# A nanobody against a Clostridium tetratricopeptide repeat protein

The target is a tetratricopeptide repeat protein from Clostridium: MKNALEIDSKHFRILFNMGVFNKKLGNLDLAEEYYKKSIEENPYYPYSYLNYAVMYRAKEDYKRAIEIINKGIEENEDEGFLYYNRACFYVAINELDLALEDVLKSIELNDFFEDYMKKDEELDGIRNLEKYKKMF

The starting nanobody, numbered sequentially along its chain: EVQLVESGGGLVQPGGSLRLSCAASGGTYSDNFFGWFRQAPGKEREFVAAIDTDGGSTAYADSVKGRFTISADNSKNTAYLQMNSLKPEDTAVYYCAKADPLGFTDWGQGTLVTVSS

All structures and binding changes here are computed predictions, not experimental observations.

## The binding loops and their flanks

What happens if the binder takes three swaps at once: Phe34 to Glu in CDR1, with Ala97 to Phe and Pro101 to Ile in CDR3? The candidate badly underperforms the starting design in silico. In that parent, Phe34 and Ala97 only graze target Phe21, while Pro101 rests on target Tyr47 and hydrogen-bonds through its backbone to target Asn51. The candidate cannot be placed reliably on the target, and no single swap can be blamed. The parent stays.

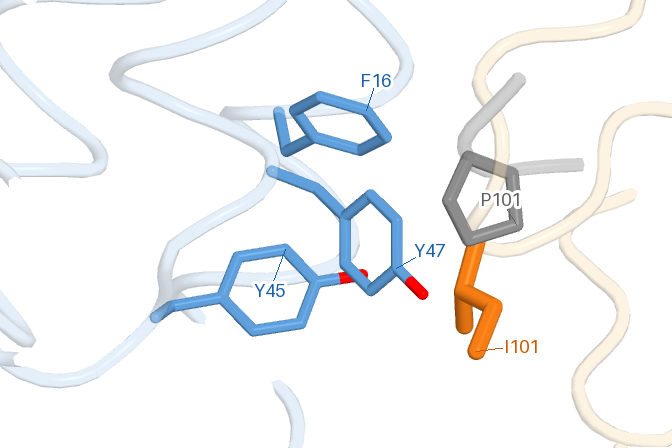
Pro101 to Ile near target Phe16, Tyr45 and Tyr47, with the old side chain gray, the new one orange and target residues blue. Here and below, any dashes link polar atoms that lie close in one sampled model; only those that persist from model to model count as bonds in the text.

Does Ala59 to Leu, in the binder's CDR2, make a difference? The predicted effect is about neutral. Leucine settles against target Ile14 and Met18, which alanine hardly reaches, but this added hydrophobic contact brings no clear advantage. Ala59 is kept.

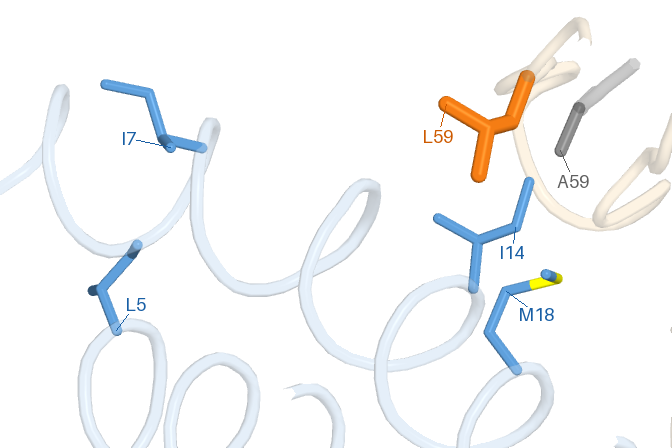
Ala59 to Leu beside target Leu5, Ile7, Ile14 and Met18.

What about Gly55 to Asp, in the same loop? This candidate outperforms the parent in silico. Glycine has no lasting contact, whereas aspartate hydrogen-bonds to target His11. Binder Asp52 and Ser57 also engage that histidine and binder Phe47 reaches target Ile7, although binder Asp31 loses its salt bridge to target Arg13. A polar network around the histidine plausibly outweighs that loss, and Asp55 is carried forward.

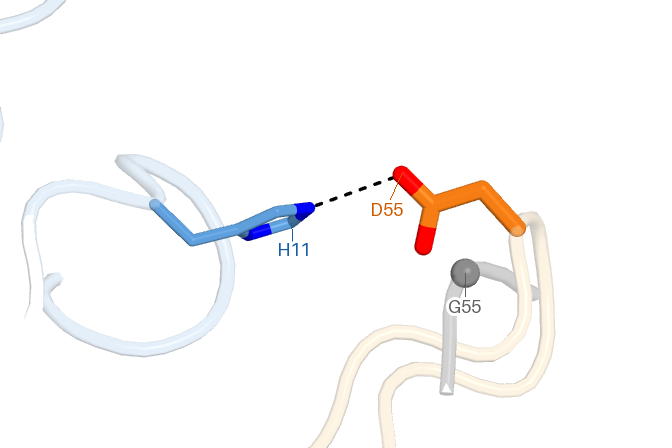
Gly55 to Asp next to target His11.

How does the binder's CDR3 respond to Gly103 to Thr? The predicted effect is negative. Glycine lies just within reach of target Val20 and Asn51, but threonine holds no contact. Binder Trp107 also leaves target Phe21, while binder Ala99 gains target Asn17. The loop may need glycine's small size or backbone freedom, and the swap is dropped.

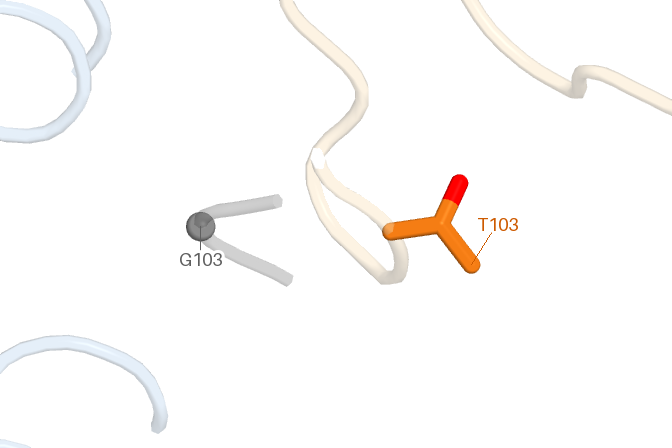
Gly103 to Thr, with the parent laid onto the candidate's pose.

What follows from combining Phe33 to Tyr, Asp52 to Ser and Gly103 to Arg, one in each binder loop? The candidate underperforms by a wide margin in silico and is discarded. In the parent, Phe33 lies against target Ile14, Asn17 and Phe21, and Asp52 forms a salt bridge with target Arg13. Serine cannot replace that charge, and arginine removes the CDR3 glycine. Either could matter, but there is no dependable model of the new complex to consult.

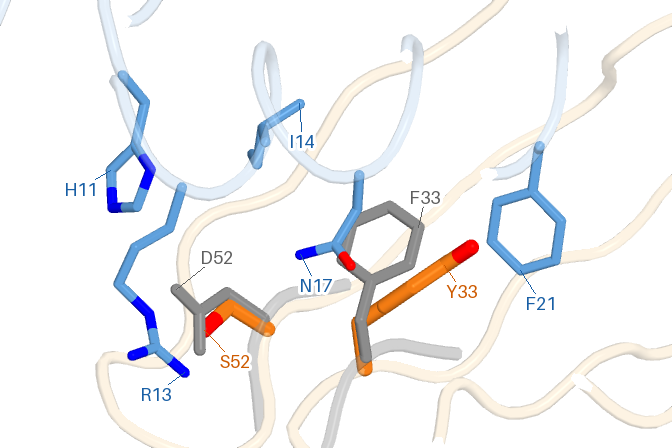
Phe33 to Tyr and Asp52 to Ser, laid onto the parent's pose near target His11, Arg13, Ile14, Asn17 and Phe21.

And if the binder's only swap is Phe33 to Trp? The predicted effect is strongly negative. The phenylalanine ring fits against target Ile14, Asn17 and Phe21, but with tryptophan no convincing bound arrangement emerges. The larger ring probably lacks room, so the parent stands.

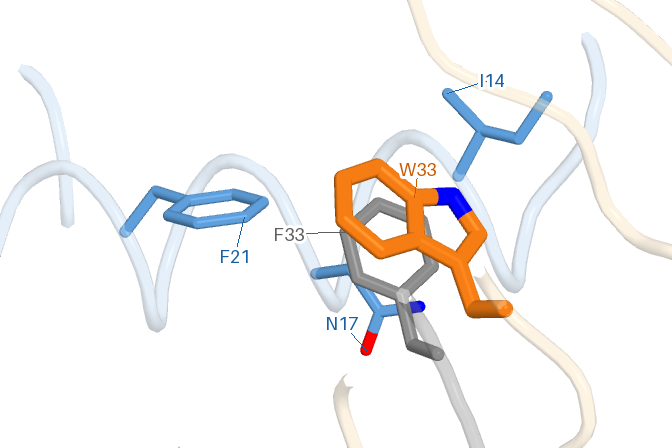
Phe33 to Trp with target Ile14, Asn17 and Phe21.

## CDR2 and the tip of CDR3

How does the binder fare with Asp54 to Trp and Ser57 to Tyr in CDR2, plus Leu102 to Phe in CDR3? It far outperforms the parent in silico, and all three swaps are kept. Tyr57 trades serine's hydrogen bond with target His11 for one with target Ser9, and lies against target His11 and Ile14. Phe102 retains leucine's contact with target Tyr47 and extends to target Leu50 and Phe81. Binder position 54 only brushes target Arg13 before and after. Broader packing by the rings at 57 and 102 is a likely explanation, though the contributions cannot be separated.

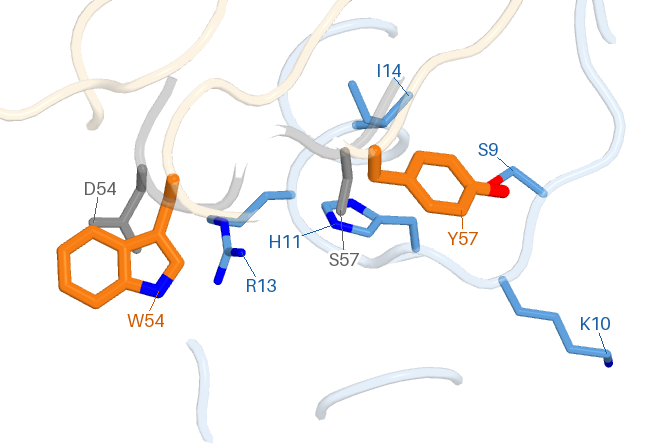
Ser57 to Tyr and Asp54 to Trp near target Ser9, Lys10, His11, Arg13 and Ile14.

What do Ala97 to Ser, Asp100 to Leu and Pro101 to Asp do together in the binder's CDR3? Their predicted effect is sharply negative. Binder position 97 lets go of target Phe21, 100 loses its faint touch on target Phe16, and 101 leaves target Tyr47 and Asn51. Binder Phe102 also comes away from target Leu50 and Phe81. Polar groups at 97 and 101 may suit these aromatic surfaces poorly, and new bonds from binder Thr105 and Asp106 to target Lys24 do not compensate. None of the swaps is kept.

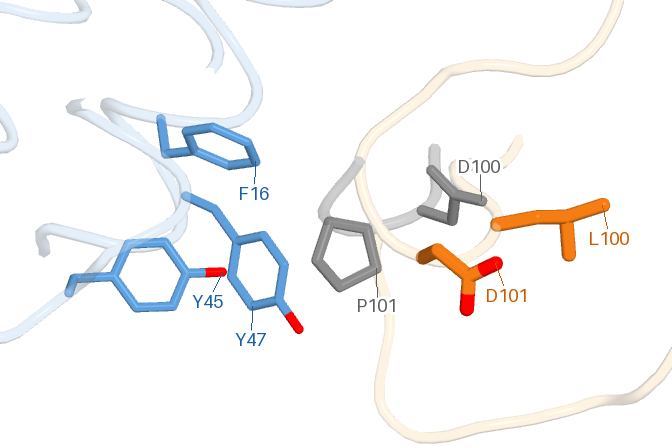
Pro101 to Asp and Asp100 to Leu beside target Phe16, Tyr45 and Tyr47.

## Along the target helix from Arg13 to Leu25

Suppose the binder takes Asp31 to Asn and Phe33 to Ala in CDR1, with Thr105 to Val in CDR3: what then? The predicted effect is positive, making this candidate the new parent. Val105 keeps threonine's contacts with target Phe21 and Lys24 and adds target Val20, as suits a methyl replacing a hydroxyl. Ala33 gives up target Ile14 and Phe21 but keeps target Asn17. Its neighbour Asn32 now meets that asparagine too and hydrogen-bonds to target Tyr45, while binder position 31 stays out of contact. No swap earns sole credit, but the ring at 33 is dispensable in this combination.

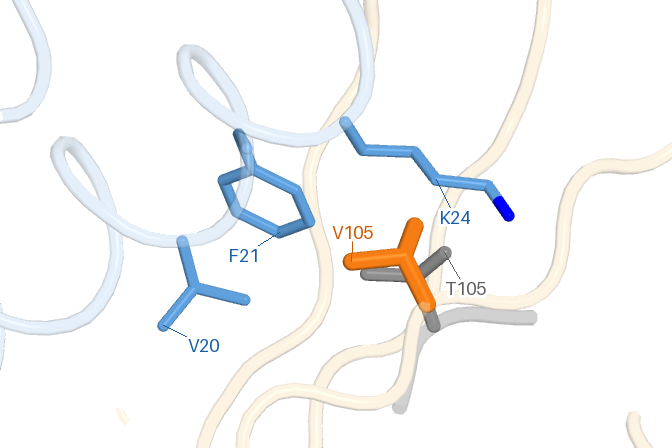
Thr105 to Val with target Val20, Phe21 and Lys24.

Where do Ile51 to Gln, Tyr57 to Leu and Ala59 to Tyr, all in CDR2, leave the binder? It underperforms heavily in silico, so the parent remains. Leu57 touches target Lys10 in place of Ser9, His11 and Ile14. Tyr59 exchanges target Ile7 for Met18 and a hydrogen bond to target Tyr34, while position 51 still only skims target Ile14. Binder Phe47 also loses target Glu6 and Ile7. The new contacts seem a poor trade for the old ones.

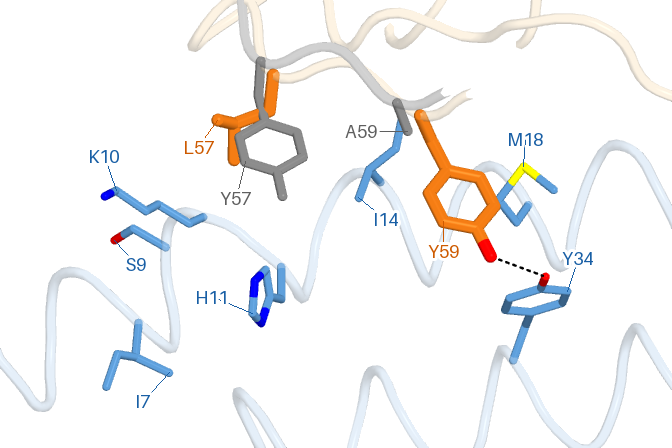
Tyr57 to Leu and Ala59 to Tyr among target Ile7, Ser9, Lys10, His11, Ile14, Met18 and Tyr34.

What comes of the binder swaps Tyr57 to Phe, Ala99 to Glu and Asp100 to Gly? The predicted effect is large and negative, and they are rejected. Phenylalanine lacks the hydroxyl that presumably bonds to target Ser9, glutamate puts a charge where alanine meets target Phe21, and glycine may loosen CDR3 near target Phe16. These remain guesses, since the candidate's position on the target is uncertain.

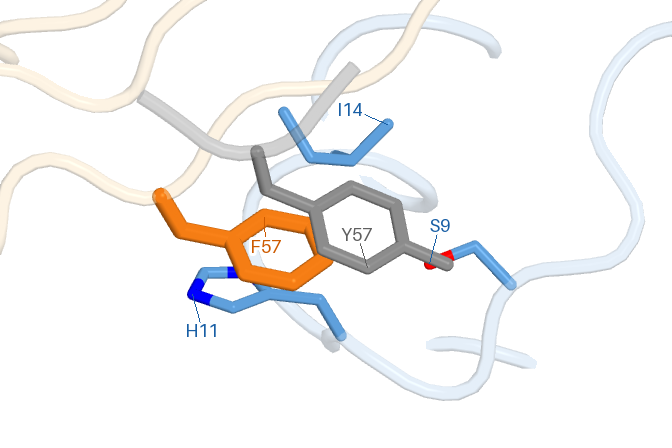
Tyr57 to Phe near target Ser9, His11 and Ile14.

## CDR1, CDR3 and their neighbours

How do Asp100 to Thr, Pro101 to Leu and Gly103 to Arg play out in the binder's CDR3? This candidate greatly underperforms in silico and is set aside. Leu101 preserves proline's contacts with target Tyr47 and Asn51, and Thr100 has no stable partner. Arg103, however, loses the backbone hydrogen bond that glycine makes to target Asn51 in this parent. Binder Asn32 also parts from target Asn17 and Tyr45, suggesting a disturbance that spreads to CDR1.

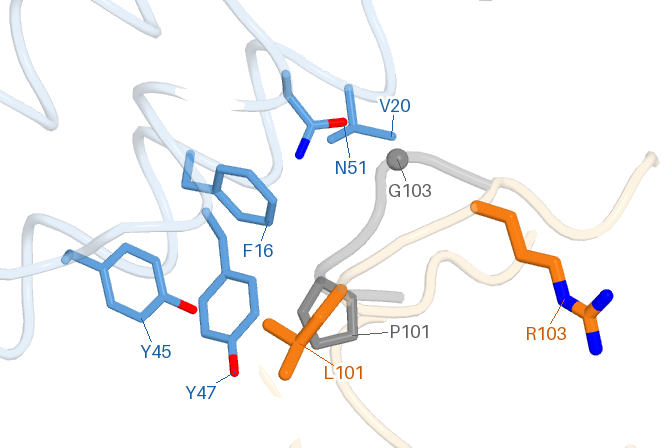
Pro101 to Leu and Gly103 to Arg with target Phe16, Val20, Tyr45, Tyr47 and Asn51.

What is the balance when the binder takes Ala33 to Gly, Trp54 to Asp and Tyr57 to Ser? The predicted effect is negative. Asp54 gains a salt bridge to target Arg13, but Ser57, though still against target His11 and Ile14, loses the hydrogen bond to target Ser9. Gly33 scarcely reaches target Asn17, and binder Asn32 stops packing there. The new charge pair apparently cannot cover these losses, and the parent is retained.

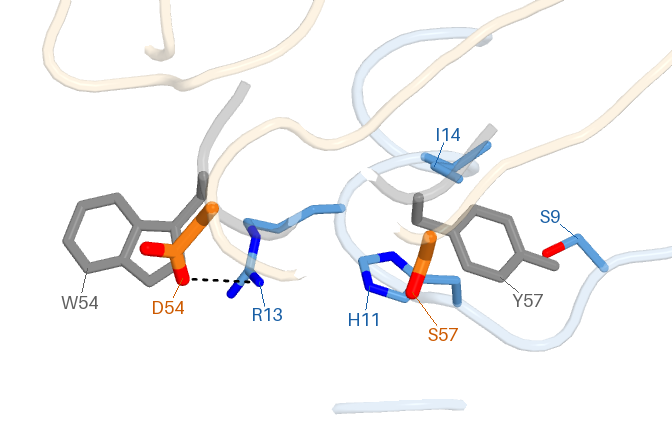
Tyr57 to Ser and Trp54 to Asp beside target Ser9, His11, Arg13 and Ile14.

What about Gly35 to Glu in the binder's CDR1, with Ala97 to Phe and Gly103 to Ser in CDR3? In silico the candidate underperforms severely, and it goes no further. Glu35 reaches target Asn17 and Met18, and Phe97 touches target Val20 as well as Phe21, but the whole binder shifts. Ser103 loses the bond to target Asn51, and binder Asn32 leaves target Asn17 and Tyr45. The larger side chains may be pushing the binder out of place.

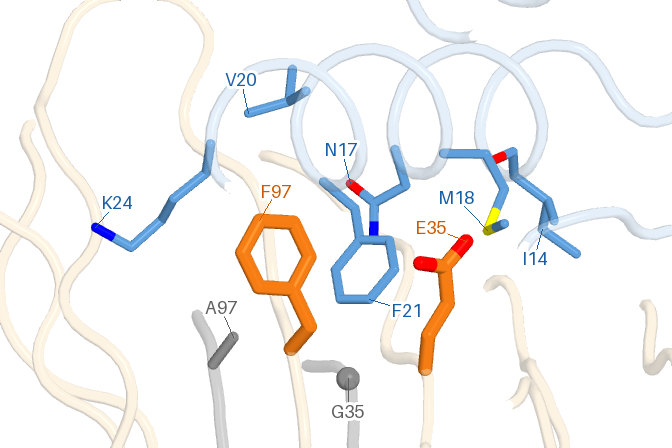
Ala97 to Phe and Gly35 to Glu among target Ile14, Asn17, Met18, Val20, Phe21 and Lys24.

Does the binder's Phe34 to Tyr matter on its own? The candidate is roughly level with the parent in silico. Either ring makes only glancing contact with target Phe21, so the added hydroxyl probably has little to act on. Phe34 stays.

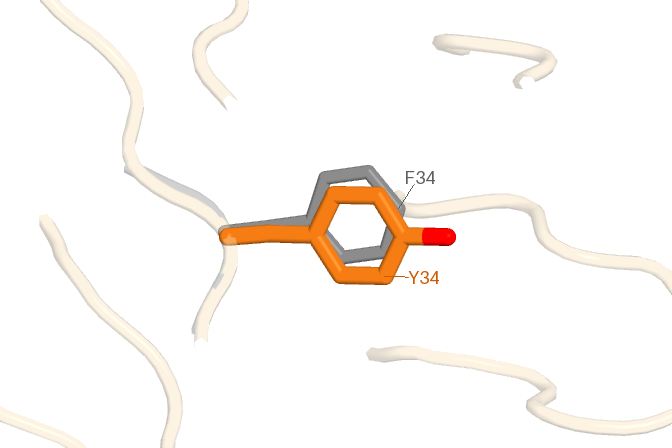
Phe34 to Tyr in the binder.

What does Gly103 to Lys do alone in the binder? Its predicted effect is strongly negative, and glycine is kept. The backbone bond to target Asn51 disappears, binder Val105 leaves target Val20, and binder Asn32 loses target Asn17 and Tyr45. Since uncharged threonine also underperforms at 103, the likely common problem is having a side chain there at all.

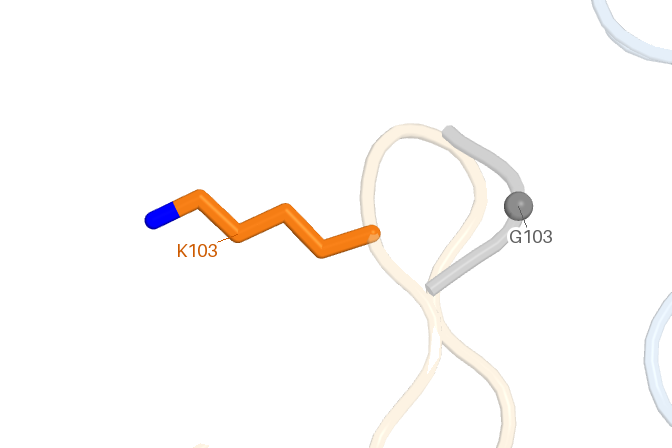
Gly103 to Lys, with the parent superimposed on the candidate's pose.

And how does Pro101 to Ile fare as the binder's only swap? It underperforms in silico and is not adopted. Isoleucine keeps the contact with target Tyr47 and the backbone bond to target Asn51, so local contacts do not explain the result. Binder Asn32 does lose target Asn17 and Tyr45, hinting that proline's rigid ring helps position the neighbouring loop.

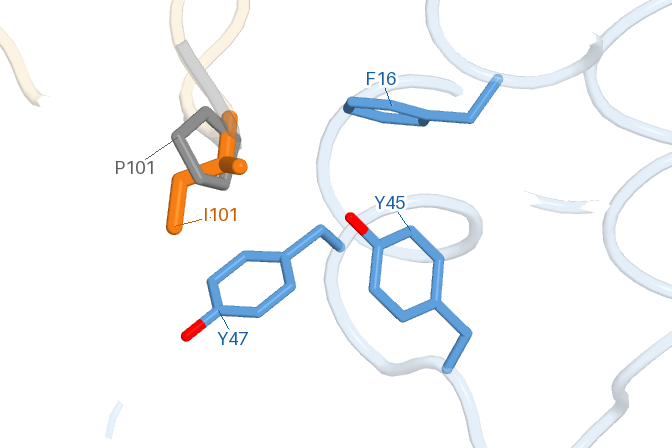
Pro101 to Ile beside target Phe16, Tyr45 and Tyr47.

## The whole interface

The best design far outperforms the start in silico and has a confidently predicted interface. It carries Asp31 to Asn, Phe33 to Ala, Asp54 to Trp, Gly55 to Asp, Ser57 to Tyr, Leu102 to Phe and Thr105 to Val.

Its sequence is: EVQLVESGGGLVQPGGSLRLSCAASGGTYSNNAFGWFRQAPGKEREFVAAIDTWDGYTAYADSVKGRFTISADNSKNTAYLQMNSLKPEDTAVYYCAKADPFGFVDWGQGTLVTVSS

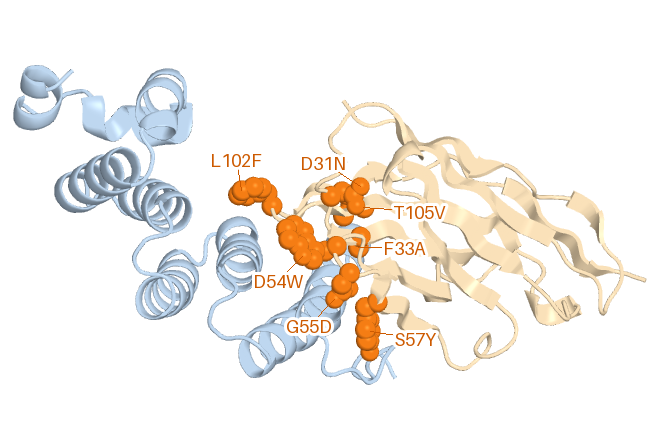
The final complex, with the target pale blue, the binder pale orange and side chains that differ from the start as orange spheres.

So what does this target want from a binder? In CDR2, the predictions favor acidic side chains at 52 and 55, facing target His11 and Arg13, and a tyrosine at 57 that both packs and hydrogen-bonds to target Ser9. Of the retained swaps, only Gly55 to Asp shows its predicted benefit in isolation.

In CDR3, they favor proline at 101, an aromatic ring at 102 against target Tyr47, Leu50 and Phe81, and glycine at 103, with the loop's backbone bonding to target Asn51. Target Val20, Phe21, Lys24 and Leu25 are met by nonpolar binder residues: small alanines at 97 and 99, Val105, and the framework's Phe37 and Trp107. In CDR1, the favored design sets Asn32 and Ala33 against target Asn17.

The predictions argue against tryptophan at binder position 33 and against replacing binder Pro101 or Gly103. Less certainly, because the evidence comes from combined swaps, they disfavor bulk or charge at binder positions 35, 97 and 99, and the loss of binder Tyr57. Added contacts appear most useful when they leave the loops seated as they are.